# Fitting a nanobody to a charged helical surface of BlpT

The site on the Enterococcus helicase BlpT posed a problem of mixed chemistry. Basic and acidic side chains shared a largely helical surface with a few hydrophobic ones, beside the start of the chain. A binder had to cover that surface while compensating any charged group it stripped of water.

Target sequence: MSEMKLGIRYLEELQKAFSHRLLQTSDEIKFAESLKDCLKQVKQQEKVDNRYYISFERFYQQASLLIGLSTLQLSDEEKQDWLAFRKWHEEVVKPNLHLYGPVII

Starting nanobody (VHH): QVQLVESGGGLVQPGGSLRLSCAASGSISSFVEMGWYRQAPGEQRESVASMDEDGDTEYADSVKGRFTISRDNAKNTVALQMNSLKPEDTAVYYCHAMLIRRGKEYHYWGQGTQVTVSS

This is the structural model for those sequences.
């Protein structure tokens, strides 16, 4: 399996774990929707290009904000999936993500 | 516990065909990838063909156009149709499956099945 698809697999596991929640807070809903949108976008793309990397970066930034600056707290299983995705993102996405100028994500 | 059992190996003449099958027993978990590796005496084990749960395939350059991988995800089985076999395809073929769980990769291997292509 391509290394580029490992991030998709980590996010799919995260989505499965998160889907067990009774979603009641705005932060939970935003997290679930951002994750859903990321997976939809990256799975629809035929090739790995800037849009592919930007889709992961958009989710990464939104999720990091919800986790770090709000009361959204991941379960133990969700945290394991998130940390594996975060490590993959730092190792695979960030080196290939070359943005020039302001990018609104 | 996951166990992988291969079948379908044997002796065949050059230009012949064989079909390898592999069944996974144990957990009902869906594998994110299943495939085939091979190892000839004195060589490193190499990837031959793989298919992920989306149906995307990868083939070694040396087998493209001759080998076809297929999966039945409901039965956790994978097969390799090997056509136009050459002496250099002689090897032990290993079934492989991968899970991802809680951020970790888990790899499972069969015991291998011998494929011999000789006159």
């Amino acid at each position: 399996m391509s290394e580029m698809k490992l991030g998709i697999r980590y996010l799919e596991e995260l989505q499965k774990a998160f889907s067990h929640r009774l979603l009641q807070t705005s932060d939970e809903i935003k997290f679930a929707e951002s994750l859903k949108d990321c997976l939809k976008q990256v799975k629809q793309q035929e090739k790995v290009d800037n849009r592919y990397y930007i889709s992961f970066e958009r989710f990464y930034q939104q999720a990091s904000l919800l986790i770090g600056l709000s009361t959204l707290q991941l379960s133990d299983e969700e945290k394991q999936d998130w940390l594996a995705f975060r490590k993959w993102h730092e190792e695979v996405v960030k080196p290939n993500l070359h943005l020039y100028g302001p990018v609104i994500i | 516990q996951v166990q992988l059992v291969e079948s379908g190996g044997g002796l065949v003449q050059p230009g012949g065909s064989l079909r390898l099958s592999c069944a996974a027993s144990g957990s009902i978990s869906s594998f994110v990838e299943m495939g085939w590796y091979r190892q000839a005496p004195g060589e490193q084990r190499e990837s031959v063909a793989s298919m992920d749960e989306d149906g995307d395939t990868e083939y070694a350059d040396s087998v493209k156009g001759r080998f076809t991988i297929s999966r039945d995800n409901a039965k956790n089985t994978v097969a390799l149709q090997m056509n136009s076999l050459k002496p250099e395809d002689t090897a032990v073929y290993y079934c492989h499956a991968m899970l991802i769980r809680r951020g970790k990769e888990y790899h499972y291997w069969g015991q291998g099945t011998q494929v011999t292509v000789s006159s």

The structures were all computed, and every statement about binding is a prediction from a modelled interface, not a measurement. Residues are numbered sequentially along each chain, without an antibody numbering scheme.

In the starting model, the binder's CDR2 presented Asp52, Glu53, Asp54 and Asp56 to the target's Lys5 and Arg9. From CDR1, Val32 lay against target Arg9 and Glu33 against target Met1. CDR3 stretched from the target's Met1 and Tyr10 across to its Glu77, Gln80 and Asp81.

## Step 1: G103H

With G103H, the target was predicted to be held far more weakly. The binder's Gly103, in CDR3, had made a backbone hydrogen bond to target Asp81, and the histidine variant could not be docked with confidence. Glycine allows close approach and unusual backbone angles, either of which a histidine may have prevented. Glycine stayed.

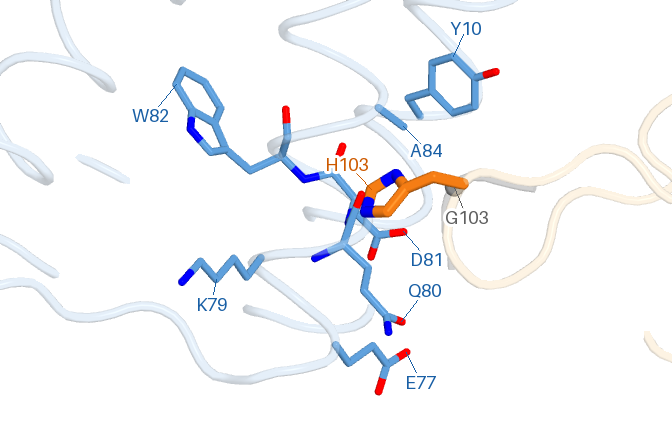
G103H laid onto the earlier design's pose near target Glu77, Gln80 and Asp81, with the old residue in gray, the new in orange and the target's residues in blue. Throughout, dashed lines are the polar contacts of just the one model drawn; only those that persist from model to model count as bonds in the text.

## Step 2: D54Y

Against the target, D54Y made for a much worse predicted binder and was dropped. Asp54 in CDR2 had formed salt bridges with both Lys5 and Arg9 of the target. Tyrosine can lie against basic side chains, but it brings no negative charge, which probably explains why no reliable pose emerged.

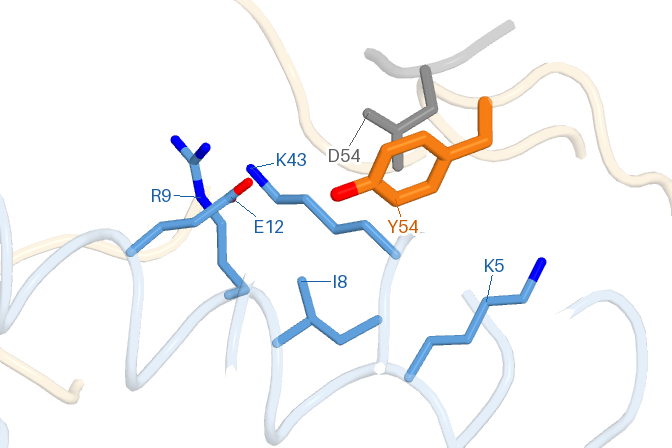
D54Y with target Lys5, Ile8, Arg9, Glu12 and Lys43.

## Step 3: D54N

In the D54N variant, predicted recognition was far poorer than in the best design so far. Asparagine keeps nearly the size and shape of aspartate and can still form hydrogen bonds, yet the binder's placement became uncertain. That pointed to charge as what the target's Lys5 and Arg9 needed here, and Asp54 remained.

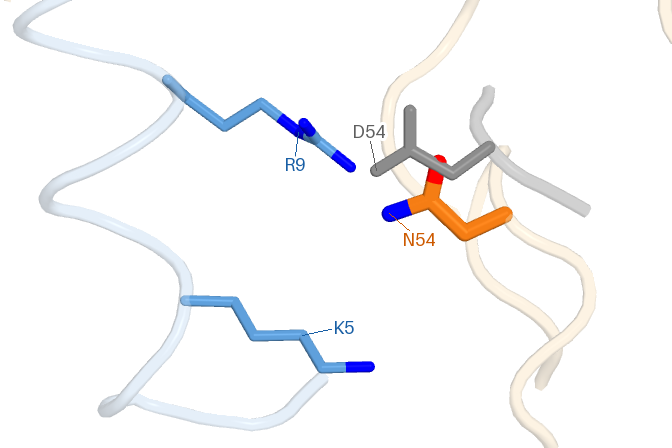
D54N beside target Lys5 and Arg9.

## Step 4: D52F

The D52F variant was computed to engage the target far less strongly, and was set aside. The binder's Asp52 had also bridged to target Lys5 and Arg9. Phenylalanine removed that charge and put a large ring in its place. With no trustworthy pose, lost pairing could not be separated from crowding.

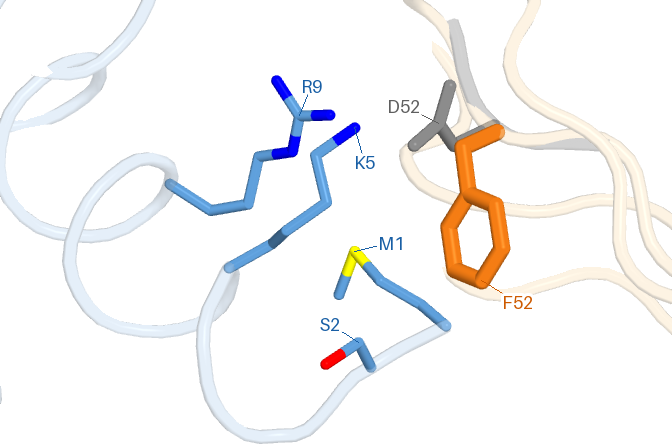
D52F laid onto the earlier design's pose, with target Met1, Ser2, Lys5 and Arg9.

## Step 5: V32I

V32I shifted predicted binding unfavorably, though less severely than the preceding changes. Val32 in CDR1 had rested against target Arg9, and isoleucine added only one carbon. Even so, the model no longer settled on a convincing complex, suggesting little spare room beside the arginine. Valine was retained.

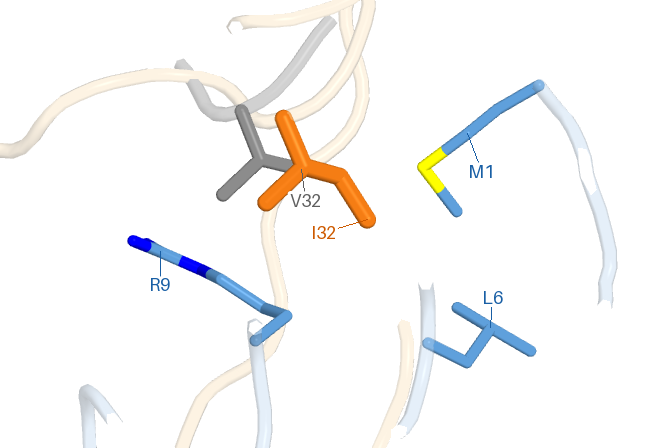
V32I among target Met1, Leu6 and Arg9.

## Step 6: R101N

R101N was expected to weaken the hold on the target greatly. Arg101 in CDR3 had only grazed target Glu13, so the direct contact hardly explained the loss of a dependable pose. The arginine may have supplied longer-range attraction or supported the loop's shape, and it stayed.

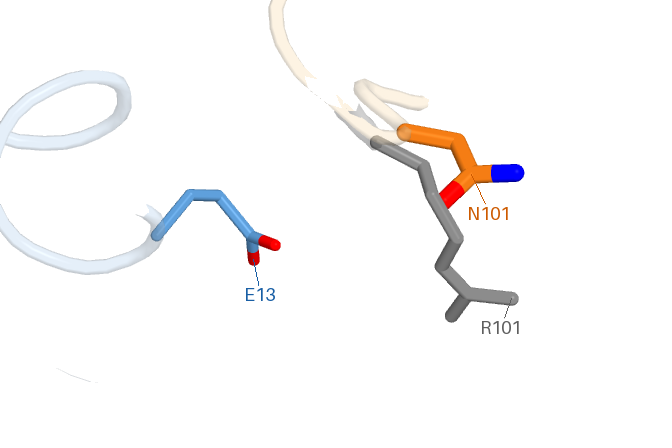
R101N near target Glu13.

## Step 7: E58R

E58R made for an essentially unchanged binder in the prediction. Glu58 in CDR2 had lain at the fringe of the target's Met1 and Ser2, and arginine found no lasting partner. Tolerance of a charge reversal suggested that this position contributed little in the starting design. The change was not adopted.

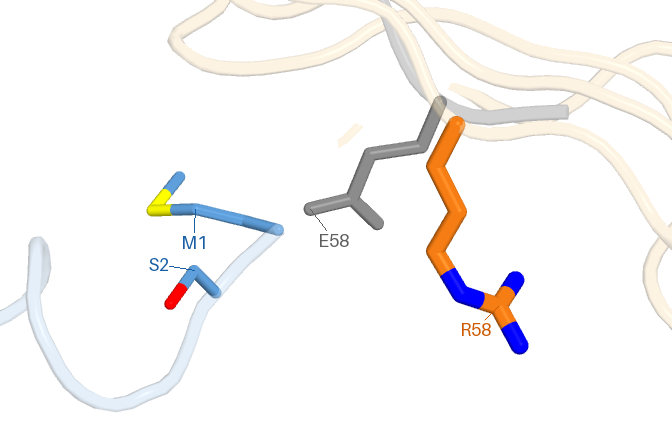
E58R near target Met1 and Ser2.

## Step 8: D54W

With D54W, modelled recognition fell far below that of the best design so far. Tryptophan offered a broad ring in exchange for the salt bridges to target Lys5 and Arg9, and the docking became unreliable. Neutral residues of very different sizes had now fared alike, making the missing carboxylate the simplest explanation. Asp54 was kept.

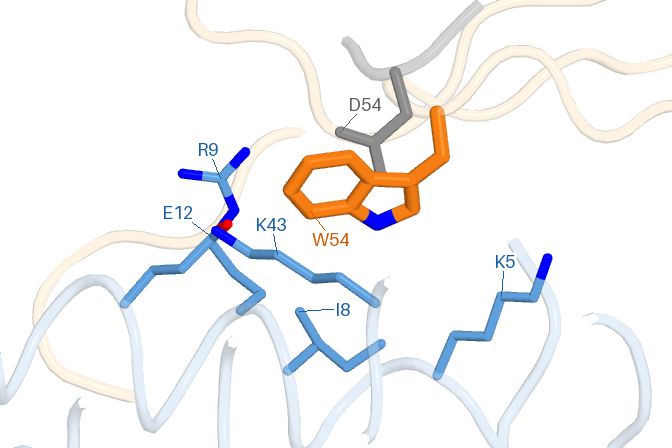
D54W with target Lys5, Ile8, Arg9, Glu12 and Lys43.

## Step 9: R102N

The R102N variant was predicted to engage the target less strongly, and went no further. Arg102 in CDR3 had lain along the target's Glu77 and Gln80 while forming a salt bridge with Glu77. Asparagine has neither the reach nor the charge for that double role, a likely reason why its pose was uncertain.

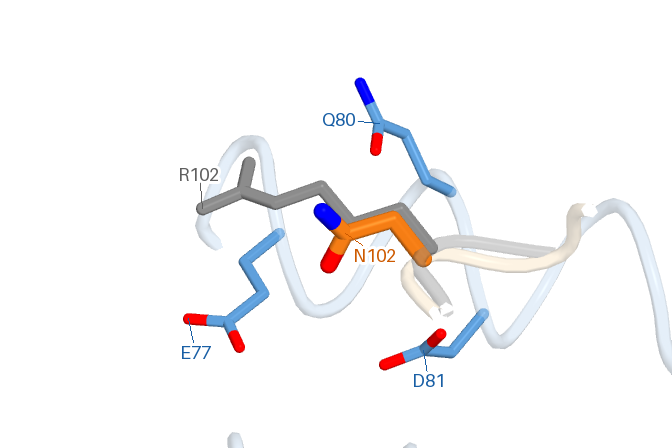
R102N facing target Glu77, Gln80 and Asp81.

## Step 10: E53F

E53F moved predicted binding sharply in the unfavorable direction. Glu53 in CDR2 had leaned on target Arg9 and paired with its charge, but also sat near the like charge of target Glu12. Phenylalanine removed both attraction and repulsion while adding a rigid ring. No credible pose resulted, so this step alone could not identify the cause. Glu53 remained.

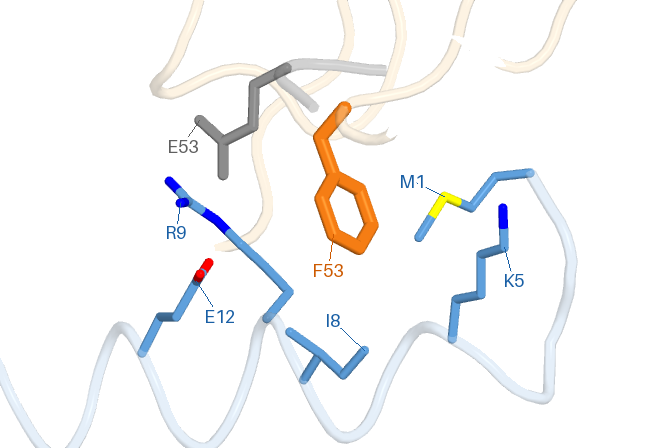
E53F with target Lys5, Ile8, Arg9 and Glu12.

## Step 11: D56L

With D56L, the target was expected to be held much more weakly. The binder's Asp56 had joined Asp52 and Asp54 in pairing with target Lys5. Leucine offered only hydrocarbon to that amino group, and the complex could no longer be placed reliably. The lysine seemed to favor its full set of acidic partners, so the starting design still stood.

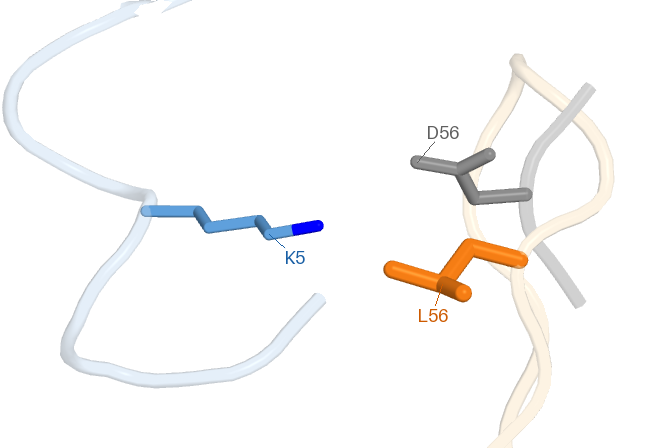
D56L beside target Lys5.

## Step 12: E53I

E53I made for a better predicted binder and became the best design so far. Isoleucine gave up the salt bridge to target Arg9 and only brushed that residue, but it also removed the negative charge near target Glu12. Elsewhere, the binder's Asp52 lost its bridge to Arg9, while its Arg101 gained one to target Glu13.

Relief of repulsion and the new pairing plausibly outweighed the losses. Since Glu53's charge was dispensable, the trouble with phenylalanine had more likely been its size or shape.

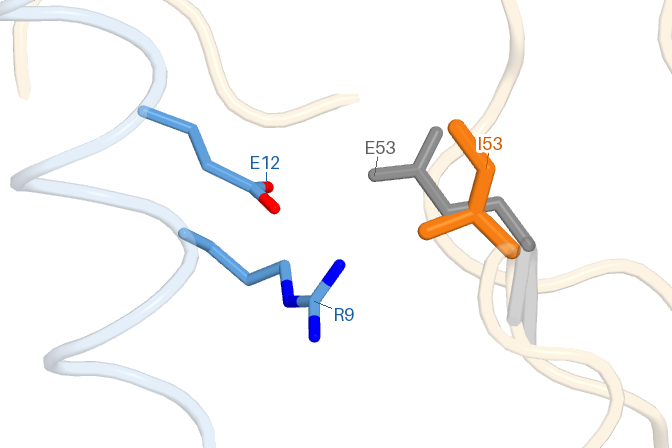
E53I near target Arg9 and Glu12.

## Step 13: E105Q

In the E105Q variant, predicted recognition improved on the E53I design, and the change was carried forward. Glu105 in CDR3 had just reached target Leu6, whereas glutamine made light contact with both Leu6 and Tyr10. A neutral amide probably cost less to shield from water beside these side chains. The gain came despite the loss of the bridge from binder Arg101 to target Glu13, so that pair was apparently not essential.

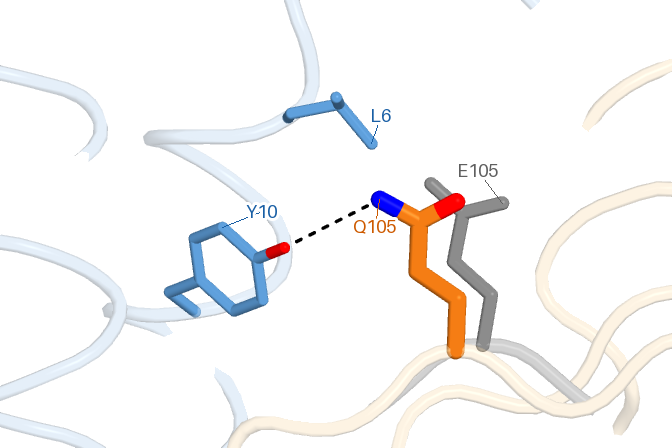
E105Q beside target Leu6 and Tyr10.

## Step 14: M98L

The M98L variant was computed to engage the target about as strongly as E53I+E105Q. Met98 in CDR3 had nestled against target Met1, which the shorter leucine scarcely reached. Meanwhile, the binder's Asp52 regained its salt bridge to target Arg9. The two effects may have cancelled, and Met98 was retained.

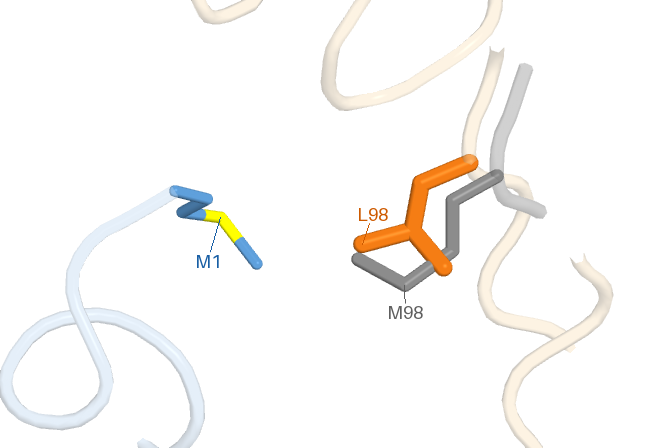
M98L next to target Met1.

## Step 15: L99R

L99R, placed in the best design so far, left predicted binding roughly where it was. Neither leucine nor arginine at this CDR3 position made a persistent contact with the target. The added charge seemingly had no partner within reach, and the change was not taken up.

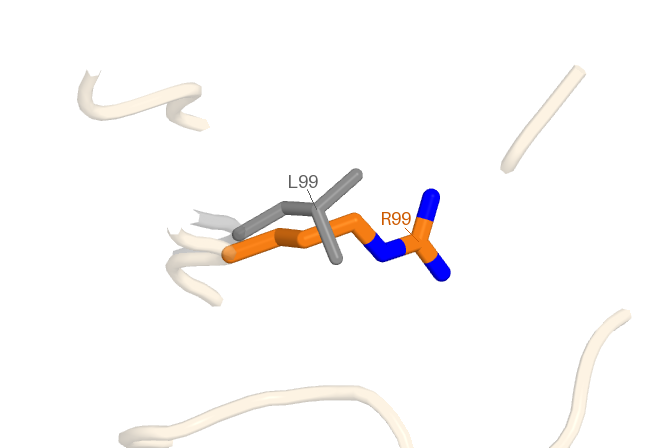
L99R, with no target residue close enough to be drawn.

## Step 16: E33D

With E33D, the target was predicted to be held more tightly, and the change joined E53I+E105Q. Like the glutamate before it, Asp33 in CDR1 lay against target Met1 and hydrogen-bonded to its backbone. The differences appeared elsewhere: the binder's Asp52 now contacted Met1, and its Glu58 gained a hydrogen bond to the backbone of target Ser2. Shortening the side chain by one methylene may have let the start of the target's chain settle closer to CDR2.

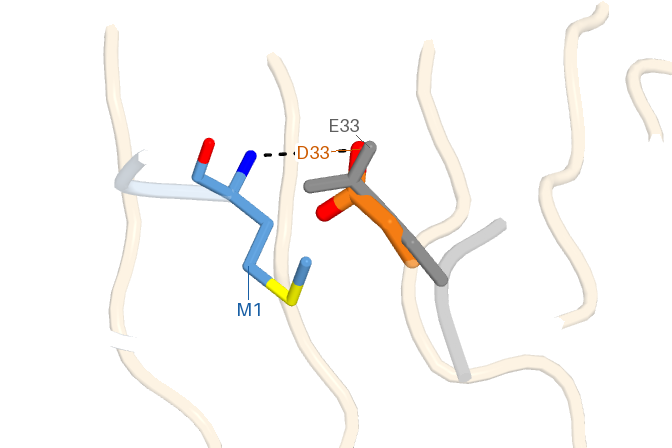
E33D against target Met1.

## Step 17: I53F

I53F made for a far worse predicted binder than the best design so far, and isoleucine stayed. Both side chains only skimmed target Arg9, so the contacts did not explain the drop. Phenylalanine had now fared badly here in two backgrounds, which suggested that this part of CDR2 accommodated a compact aliphatic group better than an aromatic ring.

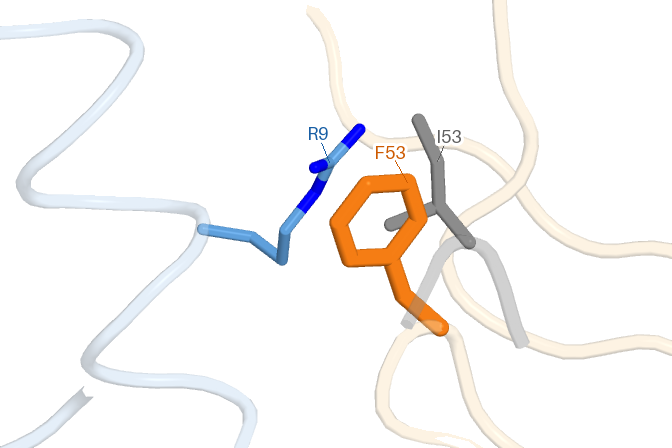
I53F beside target Arg9.

## The best design and what the target wanted

The best design overall was E33D+E53I+E105Q, predicted to bind far better than the starting nanobody and modelled with a confident interface.

Final sequence: QVQLVESGGGLVQPGGSLRLSCAASGSISSFVDMGWYRQAPGEQRESVASMDIDGDTEYADSVKGRFTISRDNAKNTVALQMNSLKPEDTAVYYCHAMLIRRGKQYHYWGQGTQVTVSS

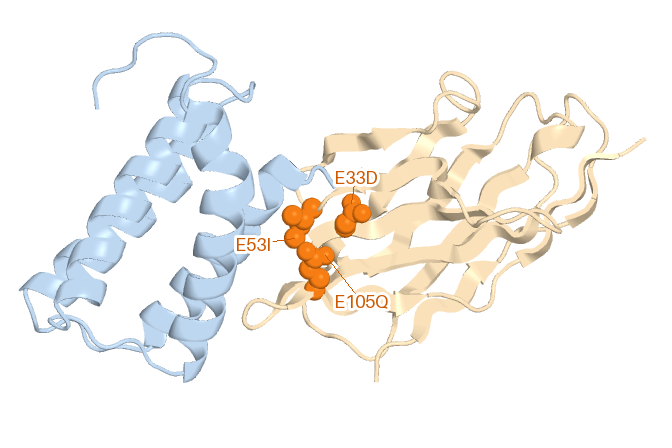
The whole final complex, with the target in pale blue, the binder in pale orange and the side chains that differ from the start as orange spheres.

The predictions favored an acidic cluster in the binder's CDR2. In the final model, Asp52, Asp54 and Asp56 all paired with target Lys5, and Asp54 also paired with target Arg9. Neighboring position 53, close to target Glu12, did best with the neutral, branched isoleucine.

At the start of the target's chain, the models preferred the shorter acid, Asp33, bonded to the backbone of Met1, with binder Glu58 reaching the backbone of Ser2. The binder's small Val32 fitted against target Met1 and Arg9, and its Ile100, which was never varied, covered Arg9 and Tyr10.

In CDR3, they favored the long, basic Arg102 against target Glu77 and Gln80, followed by Gly103, with both backbones hydrogen-bonded to target Asp81. Arginine was also preferred at 101, despite having no firm contact in the final model. Position 105 suited a neutral amide, which ultimately hydrogen-bonded to target Tyr10. The changes tried at 58, 98 and 99 made little difference.

The predictions argued against neutral replacements for the three CDR2 aspartates, phenylalanine at 53, extra bulk at 32 or 103, and asparagine in place of either CDR3 arginine. They favored keeping the charges that met Lys5, Arg9 and Glu77 through Asp52, Asp54, Asp56 and Arg102, while shortening or neutralizing the glutamates at 33, 53 and 105.